Scientist: The target is a tail assembly chaperone, with this sequence: MATTVYTTEEIQLQDDSKVTLRPLTIKGLRKFMTVMEGFAKAENDEEGFEVLLTAAALCVSKQRPDFYDAEAGKATEAFEDAADMPTIYKILDVCGGVKLNDPNLLAMAAEALGKN

The starting minibinder is: SVRETRRIVFEMMKTTVESLVETEKEAKGGSKEAQRKLSILLKLLLILILLYLQLFLEEAEEKANQ

Structure prediction before any mutation:
């Protein structure tokens, strides 16, 4: 019998391991924001993706410390080997917050960006 | 095109991060307005990140169908 868990989700990675995803604490969101500050320096998709990869690794780093190198501020090779783009999306979606697909927030974002 | 939209979203993410950095300085100064703005900018950034990744995946699928 399947049970739906509203605040957590389990995913399987490319190395056949599993991680449990849940929304970040406020403390975790501060660390996440600090990693994302590096995005302002990204000049191409590769550099931008590196920042997003690092942010995703940070989100699961308490469960998998081998995925994040805190001294370097980067995702490890182990995480790069275990994750693909759908995995990174899911990690950020669940860990970033429950309301990210809120129609009101999407409308606000579209309105704020409409001048571009 | 999906590719052009993705690049626009990428630039919006950079602008949002730059605003977050500036707003964070003001929030440390105790400004309640800056603290409220920081929360909005973080939510916007998260939405833009998810949109960027979705467009990147759609671009890859679009090319596979050609």
């Amino acid at each position: 019998m399947a049970t739906t868990v509203y605040t957590t989700e389990e995913i399987q990675l490319q190395d056949d391991s599993k991680v449990t995803l849940r929304p970040l604490t406020i403390k975790g969101l501060r660390k996440f924001m600090t990693v994302m500050e590096g995005f302002a320096k990204a000049e191409n998709d590769e550099e931008g993706f590196e920042v997003l990869l690092t942010a995703a690794a940070l989100c699961v780093s308490k469960q998998r410390p081998d995925f994040y190198d805190a001294e370097a501020g980067k995702a490890t090779e182990a995480f790069e080997d275990a994750a693909d783009m759908p995995t990174i999306y899911k990690i950020l979606d669940v860990c970033g917050g429950v309301k990210l697909n809120d129609p009101n927030l999407l409308a606000m974002a579209a309105e704020a960006l409409g001048k571009n | 095109s999906v590719r052009e939209t993705r690049r626009i979203v990428f630039e919006m993410m950079k602008t949002t991060v730059e605003s977050l950095v500036e707003t964070e300085k003001e929030a440390k100064g105790g400004s309640k307005e800056a603290q409220r703005k920081l929360s909005i900018l973080l939510k916007l950034l998260l939405i833009l990140i998810l949109l960027y990744l979705q467009l990147f995946l759609e671009e890859a699928e679009e090319k596979a169908n050609q």

All the structures and binding effects we discuss are computed predictions, not measurements.

The first trial is p.Arg6His, in the binder's first helix, where Arg6 forms a salt bridge with target Asp45. Does it compromise recognition of the target?

Colleague: Yes, predicted recognition is compromised, so the starting design remains the parent, the best so far and the basis for the next edit. The variant has no reliable bound structure. Histidine is shorter and mostly uncharged, so it probably cannot keep the salt bridge.

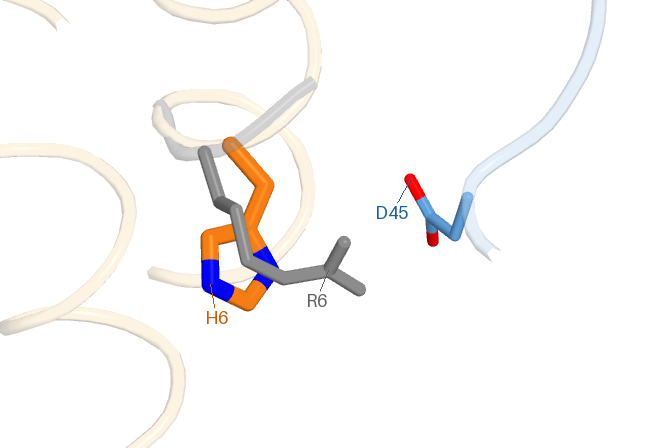
Binder edit p.Arg6His, laid onto the parent's pose near target Asp45, with the old side chain gray, the new one orange and the target residue blue. Dashes in these pictures mark polar contacts in a single prediction; a bond that most other predictions lack is treated as absent in the text.

Scientist: In the binder's second helix, Ile49 rests against target Phe32, Met36 and Leu52. Would you rate p.Ile49Tyr as positive, negative or null for affinity?

Colleague: Negative, most likely, by the prediction, and the parent stays. The new contacts are uncertain, but a large ring with a polar hydroxyl may fit poorly among these nonpolar side chains.

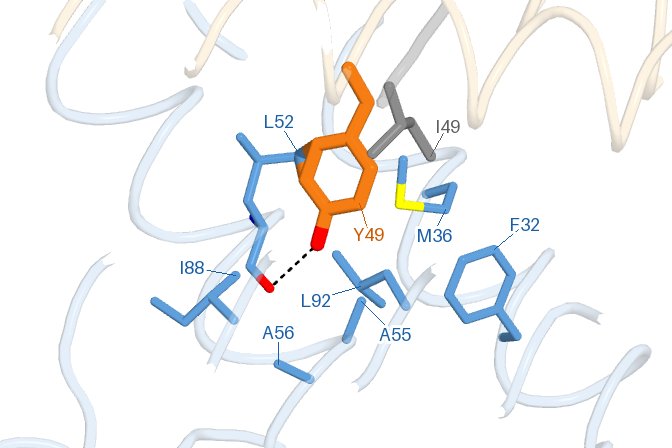
Edit p.Ile49Tyr among target residues including Phe32, Met36 and Leu52.

Scientist: Next come p.Val17Tyr and p.Ile49Val together. Binder Val17 touches target Met36, Glu37 and Ala40, while Ile49 sits in that same nonpolar patch. Could you tell me whether the pair tends to improve or spoil binding?

Colleague: It tends to spoil predicted binding, so neither edit is kept. No dependable placement emerges. Tyrosine could crowd the target and valine could leave a gap, but the effects cannot be separated.

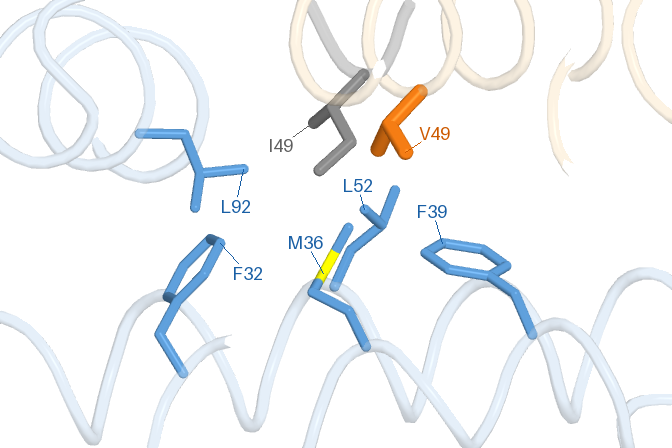
Edit p.Ile49Val with target Phe32, Met36, Phe39, Leu52 and Leu92.

Scientist: Binder Glu24 lies near the like charge of target Glu37, and binder Leu50 meets target Tyr89, Leu92, Asp93 and Leu100. Good or bad for binding: p.Glu24Tyr with p.Leu50Phe?

Colleague: Bad, as modelled, and both are dropped. How this variant sits is unclear. Any relief from charge repulsion may be outweighed by the difficulty of accommodating one or both rings.

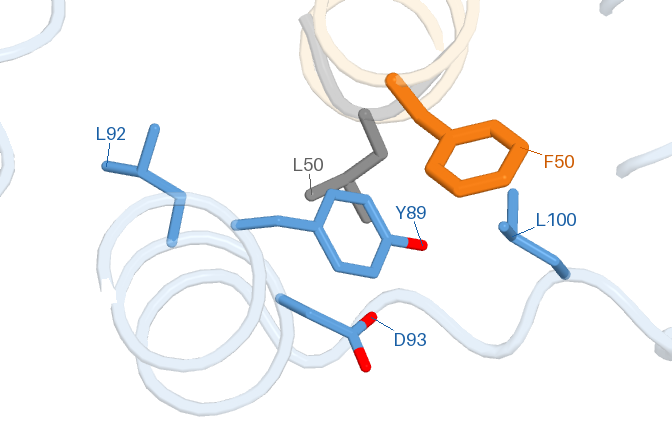
Edit p.Leu50Phe with target Tyr89, Leu92, Asp93 and Leu100.

Scientist: Binder Ile47 leans on target Leu100 and Leu105. Does p.Ile47Lys compromise recognition?

Colleague: Yes, recognition is predicted to suffer, and the parent stands. There is no trustworthy complex to inspect, but putting a charge among leucines probably costs hydration without supplying a partner.

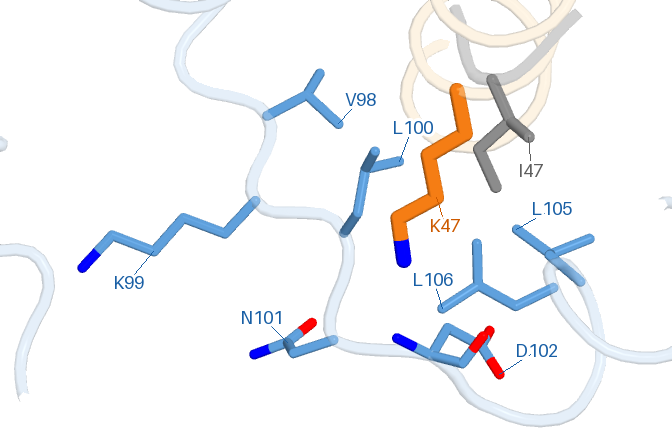
Edit p.Ile47Lys near target residues including Leu100, Asp102 and Leu105.

Scientist: At the same position, facing the same target leucines, how do you rate p.Ile47Met for affinity?

Colleague: Positive, most likely: predicted binding improves, and this becomes the parent. Met47 keeps target Leu100 and reaches Leu106 in place of Leu105. A flexible, unbranched chain may settle among these leucines more easily while staying nonpolar.

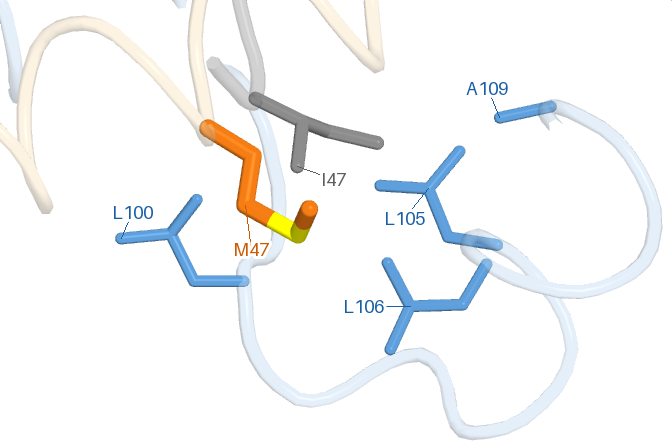
Edit p.Ile47Met with target Leu100, Leu105, Leu106 and Ala109.

Scientist: Next door, binder Leu46 contacts target Phe32, Gly96 and Val98. Does p.Leu46Phe tend to improve or spoil binding?

Colleague: It improves predicted binding greatly and is carried forward. Phe46 retains those partners and adds target Leu29, while binder Leu20 gains contact with target Met33. The ring probably fills a hydrophobic hollow that leucine leaves partly empty.

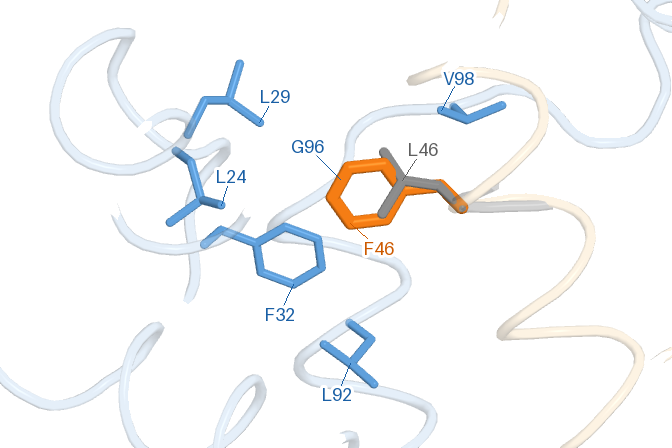
Edit p.Leu46Phe among target residues including Leu29, Phe32, Gly96 and Val98.

Scientist: Binder Phe10 lies against target Phe39, Ala42 and Asn44, and binder Val17 against target Met36, Glu37 and Ala40. Good or bad: p.Phe10Gly with p.Val17Leu?

Colleague: Very bad for predicted binding, so the parent is unchanged. Gly10 only grazes target Phe39, and Leu17 meets target Met36 and Phe39. Binder Tyr52 gains target Phe39 but loses its hydrogen bond to Asp45, and binder Met13 and Leu45 lose packing too. I suspect the missing ring and glycine's tendency to loosen helices, though Leu17 may contribute.

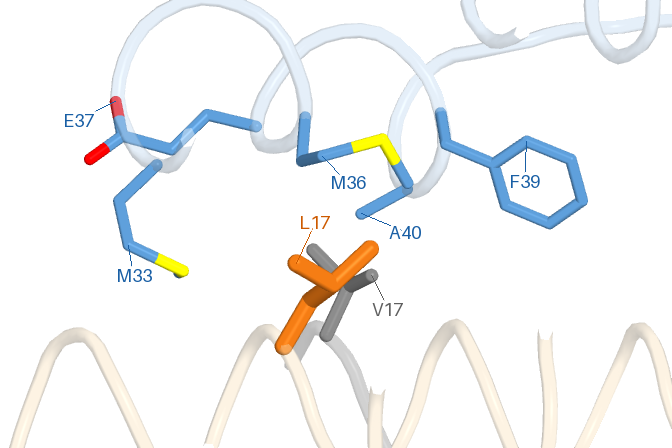
Edit p.Val17Leu with target Met33, Met36, Glu37, Phe39 and Ala40.

Scientist: Binder Leu20 touches target Met33, and binder Phe46 sits among target Leu29, Phe32, Gly96 and Val98. Do p.Leu20Glu and p.Phe46Trp together compromise recognition?

Colleague: Yes, computed recognition weakens, and neither is kept. Glu20 still touches target Met33 but brings a negative charge near Glu37. Trp46 hydrogen-bonds to the backbone of target Leu92 and loses Val98. Elsewhere, binder Leu57 gains target Pro86, while binder Val17 and Leu41 lose target Met36 and Leu113, respectively. Repulsion, an oversized ring or both could outweigh the new bond.

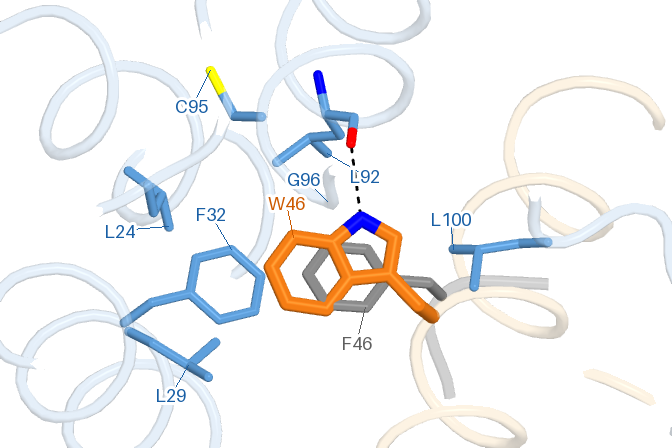
Edit p.Phe46Trp among target residues including Leu29, Phe32, Leu92 and Gly96.

Scientist: Binder Lys43 runs alongside target Val98 and Leu105. Is p.Lys43Gln positive, negative or null for affinity?

Colleague: Null, most likely, in the prediction, so Lys43 stays. Gln43 keeps only target Leu105, and binder Val17 loses target Met36. Lysine makes no salt bridge here, which may be why its charge seems dispensable.

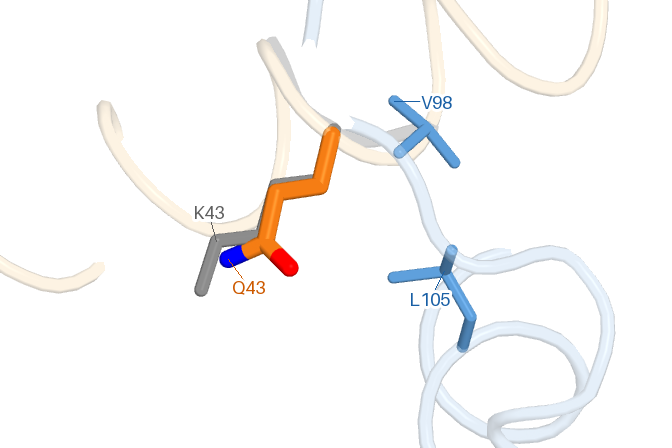
Edit p.Lys43Gln with target Val98 and Leu105.

Scientist: Binder Lys14 lies across target Phe39 and Ala40 and hydrogen-bonds to the backbone of Ala42. Can you tell me whether p.Lys14Asn improves or spoils binding?

Colleague: It is expected to spoil it badly, and the parent stays. The variant cannot be placed with confidence. Asparagine is probably too short to do both of lysine's jobs, packing with its carbon chain and reaching the backbone with its tip.

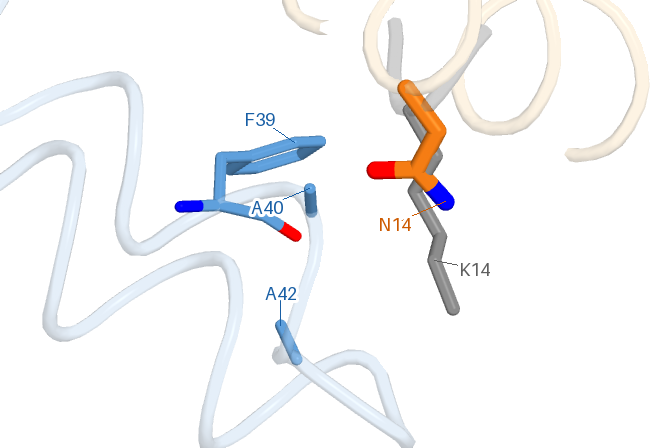
Edit p.Lys14Asn with target Phe39, Ala40 and Ala42.

Scientist: Binder Glu18 just brushes target Ala40, and binder Leu57 touches target Met85. Good or bad: p.Glu18Arg with p.Leu57Met?

Colleague: Good, as predicted, and both enter the parent. Arg18 hydrogen-bonds to the backbone of target Ala40, Met57 spreads over target Met85, Pro86 and Tyr89, and binder Ile49 gains target Leu92. Arginine can donate a hydrogen bond where glutamate cannot, and methionine reaches farther than leucine. Either could account for the gain.

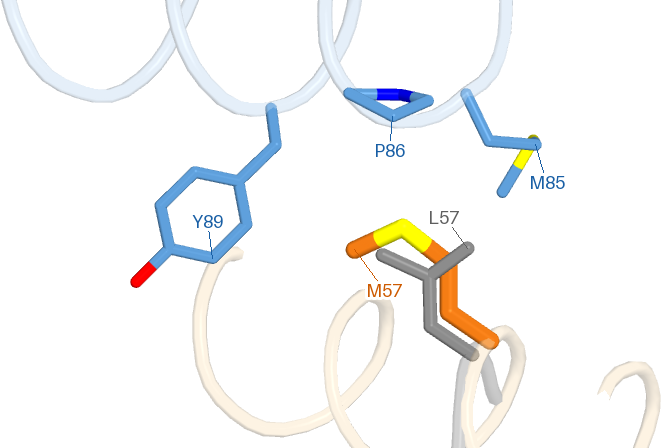
Edit p.Leu57Met with target Met85, Pro86 and Tyr89.

Scientist: Binder Arg6 still pairs with target Asp45, and binder Val17 touches target Met36, Glu37 and Ala40. Does combining p.Arg6Lys and p.Val17Ile compromise recognition?

Colleague: No, predicted recognition improves, making this the parent. Lys6 preserves the salt bridge, and Ile17 contacts target Met36, Phe39 and Ala40. Binder Tyr52 gains target Phe39, and binder Leu53 and Phe56 gain target Phe49, although binder Met13 and Leu45 give up some packing. Slightly more nonpolar bulk with the charge conserved may seat the helices better, but neither edit is tested alone.

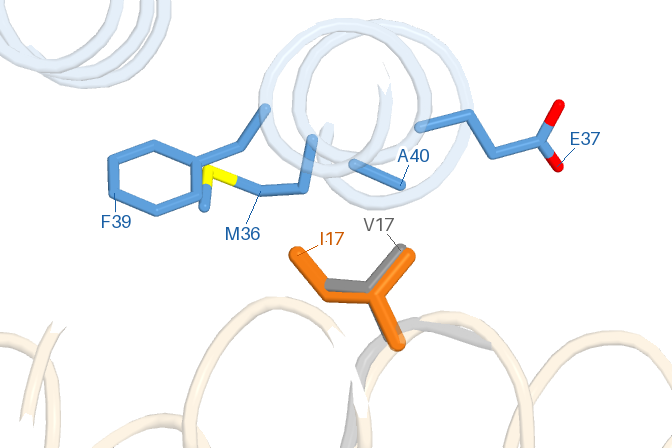
Edit p.Val17Ile with target Met36, Glu37, Phe39 and Ala40.

Scientist: Binder Leu20 rests on target Met33, and binder Met47 now touches target Leu100, Leu105 and Leu106. How do you rate p.Leu20Ile with p.Met47Ile?

Colleague: Most likely null for computed affinity, so the parent is retained. Ile20 keeps target Met33, and Ile47 meets target Val98 and Leu105. Methionine's earlier advantage may depend on its surroundings, or Ile20 may compensate for its loss. The contacts do not settle which.

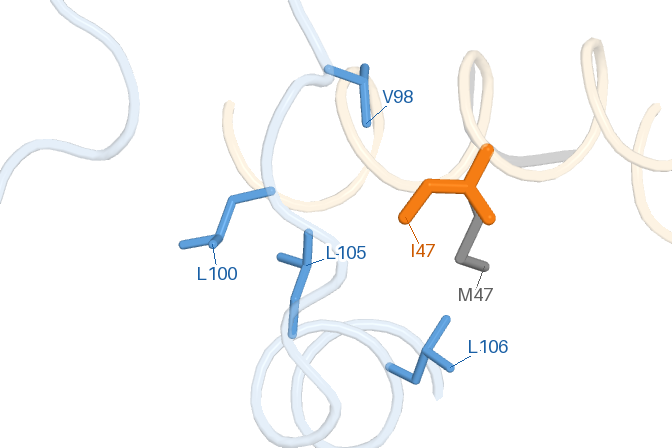
Edit p.Met47Ile with target Val98, Leu100, Leu105 and Leu106.

Scientist: Binder Phe10 covers target Phe39, Ala42 and Asn44, and binder Leu45 contacts target Met33. Do p.Phe10Thr and p.Leu45Val tend to improve or spoil binding?

Colleague: Together they tend to spoil modelled binding and are dropped. Thr10 holds only target Phe39, and Val45 hardly reaches target Met33. Binder Tyr52 loses its hydrogen bond to target Asp45, and binder Leu53 loses target Phe49 and Ile88. Both replacements are smaller and less suited to a helix, so the interface probably loosens.

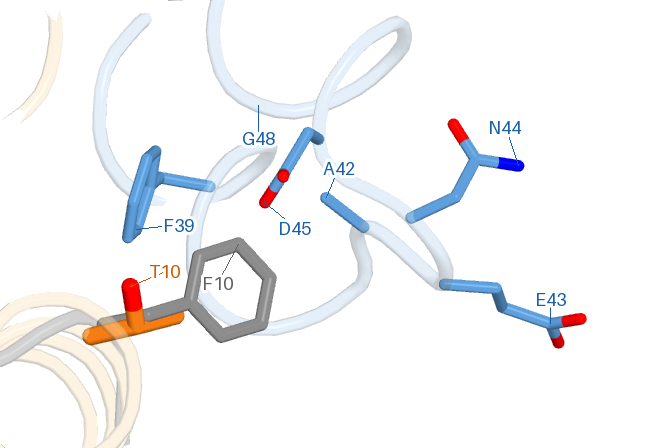
Edit p.Phe10Thr near target residues including Phe39, Ala42 and Asn44.

Scientist: Binder Arg7 has no consistent contact with the target. Good or bad: p.Arg7Asn?

Colleague: Neither good nor bad, by the prediction, and Arg7 stays. Asn7 also lacks a lasting partner, which probably explains the tolerance. Binder Tyr52 and Leu53 lose target Phe39 and Ile88, respectively, at no evident cost.

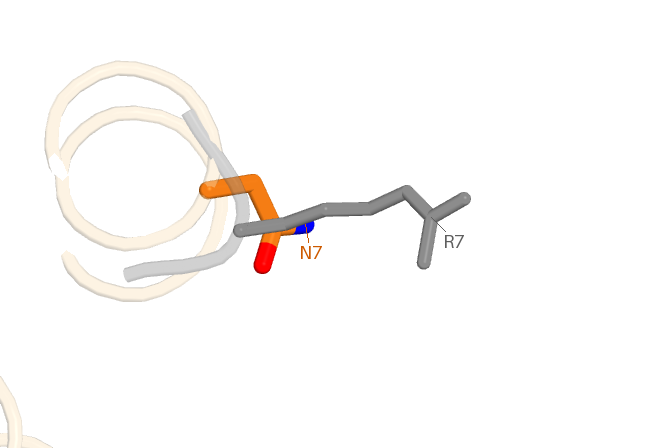
Edit p.Arg7Asn, with no target residue close enough to be drawn.

Scientist: Binder Lys6 forms the salt bridge to target Asp45, and binder Phe56 lies against target Asp45, Phe49 and Met85. Do p.Lys6Tyr and p.Phe56Lys compromise recognition?

Colleague: Yes, predicted recognition is compromised, and the parent stands. Tyr6 hydrogen-bonds to target Asp45, while Lys56 takes over the salt bridge and still touches target Phe49 and Met85. Binder Glu59 no longer sits close to the like charge of target Asp45, but binder Tyr52 loses target Phe39. The relocated bridge may not repay the loss of the original one and of the ring at 56.

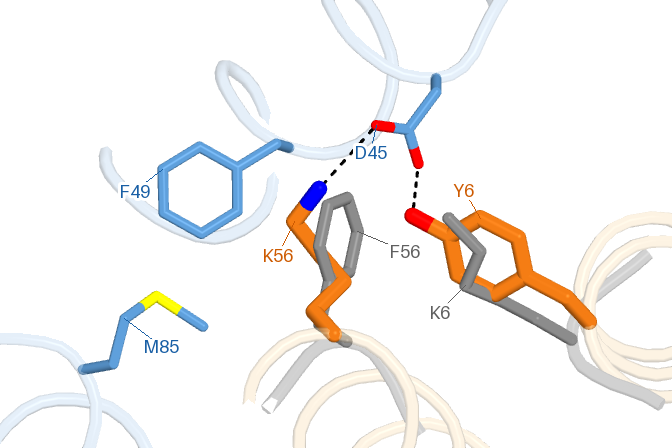
Edits p.Phe56Lys and p.Lys6Tyr with target Asp45, Phe49 and Met85.

Scientist: Now p.Lys6Tyr comes with p.Leu51Trp. Binder Lys6 pairs with target Asp45, whereas binder Leu51 has no regular target partner. Positive, negative or null?

Colleague: Strongly negative for predicted affinity, so neither is kept. Tyr6 merely rests against target Asp45, and Trp51 finds no steady partner. Binder Tyr52, Leu53 and Phe56 lose target Phe39, Phe49 and Asp45, respectively. The missing salt bridge probably matters, and tryptophan might disturb the binder's own packing, but their shares are unknown.

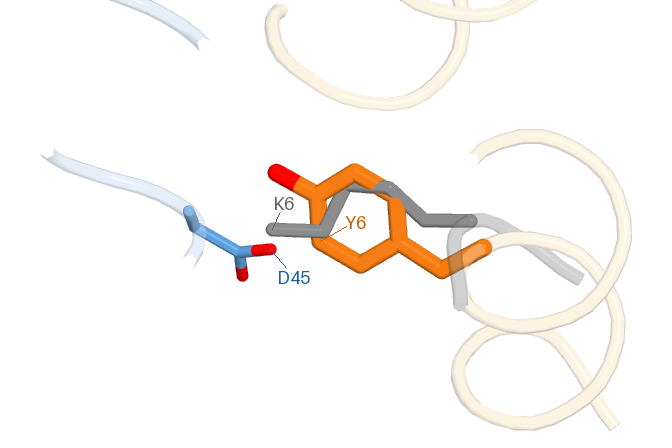
Edit p.Lys6Tyr with target Asp45.

Scientist: Which design comes out best overall?

Colleague: The one carrying p.Arg6Lys, p.Val17Ile, p.Glu18Arg, p.Leu46Phe, p.Ile47Met and p.Leu57Met. It is predicted to bind far better than the start, with a confidently modelled interface. Its sequence is: SVRETKRIVFEMMKTTIRSLVETEKEAKGGSKEAQRKLSILLKLLFMLILLYLQLFMEEAEEKANQ

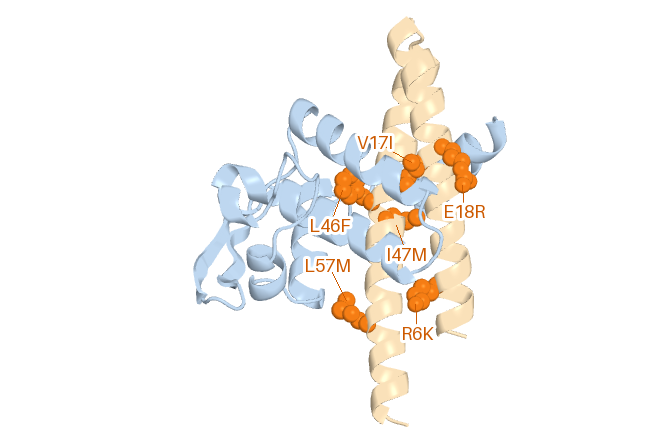
The whole final complex, with the target pale blue, the binder pale orange and the side chains that differ from the start as orange spheres.

Scientist: So what does this target want from a binder?

Colleague: The predictions favor a broad hydrophobic face with a few well-placed polar links. On the binder's second helix, the clearest preference is phenylalanine at 46, against target Leu29, Phe32, Gly96 and Val98. Position 47 suits a nonpolar chain such as methionine among the target's leucines. Binder Ile49, Leu50, Leu53, Phe56 and Met57 extend that face, and Tyr52 hydrogen-bonds to target Asp45.

On the first helix, they favor a positive charge at 6 for target Asp45, phenylalanine at 10 and a moderate nonpolar chain at 17 around target Phe39, and long hydrogen-bond donors at 14 and 18 for the backbone of target Ala42 and Ala40. The preferences at 10, 17, 18, 50, 56 and 57 rest on paired edits and are less certain.

They disfavor removing the charge at binder position 6, shortening 14, and putting lysine at 47 or tyrosine at 49. Paired edits also caution against shrinking 10, enlarging 46 to tryptophan, and adding an acid near target Glu37.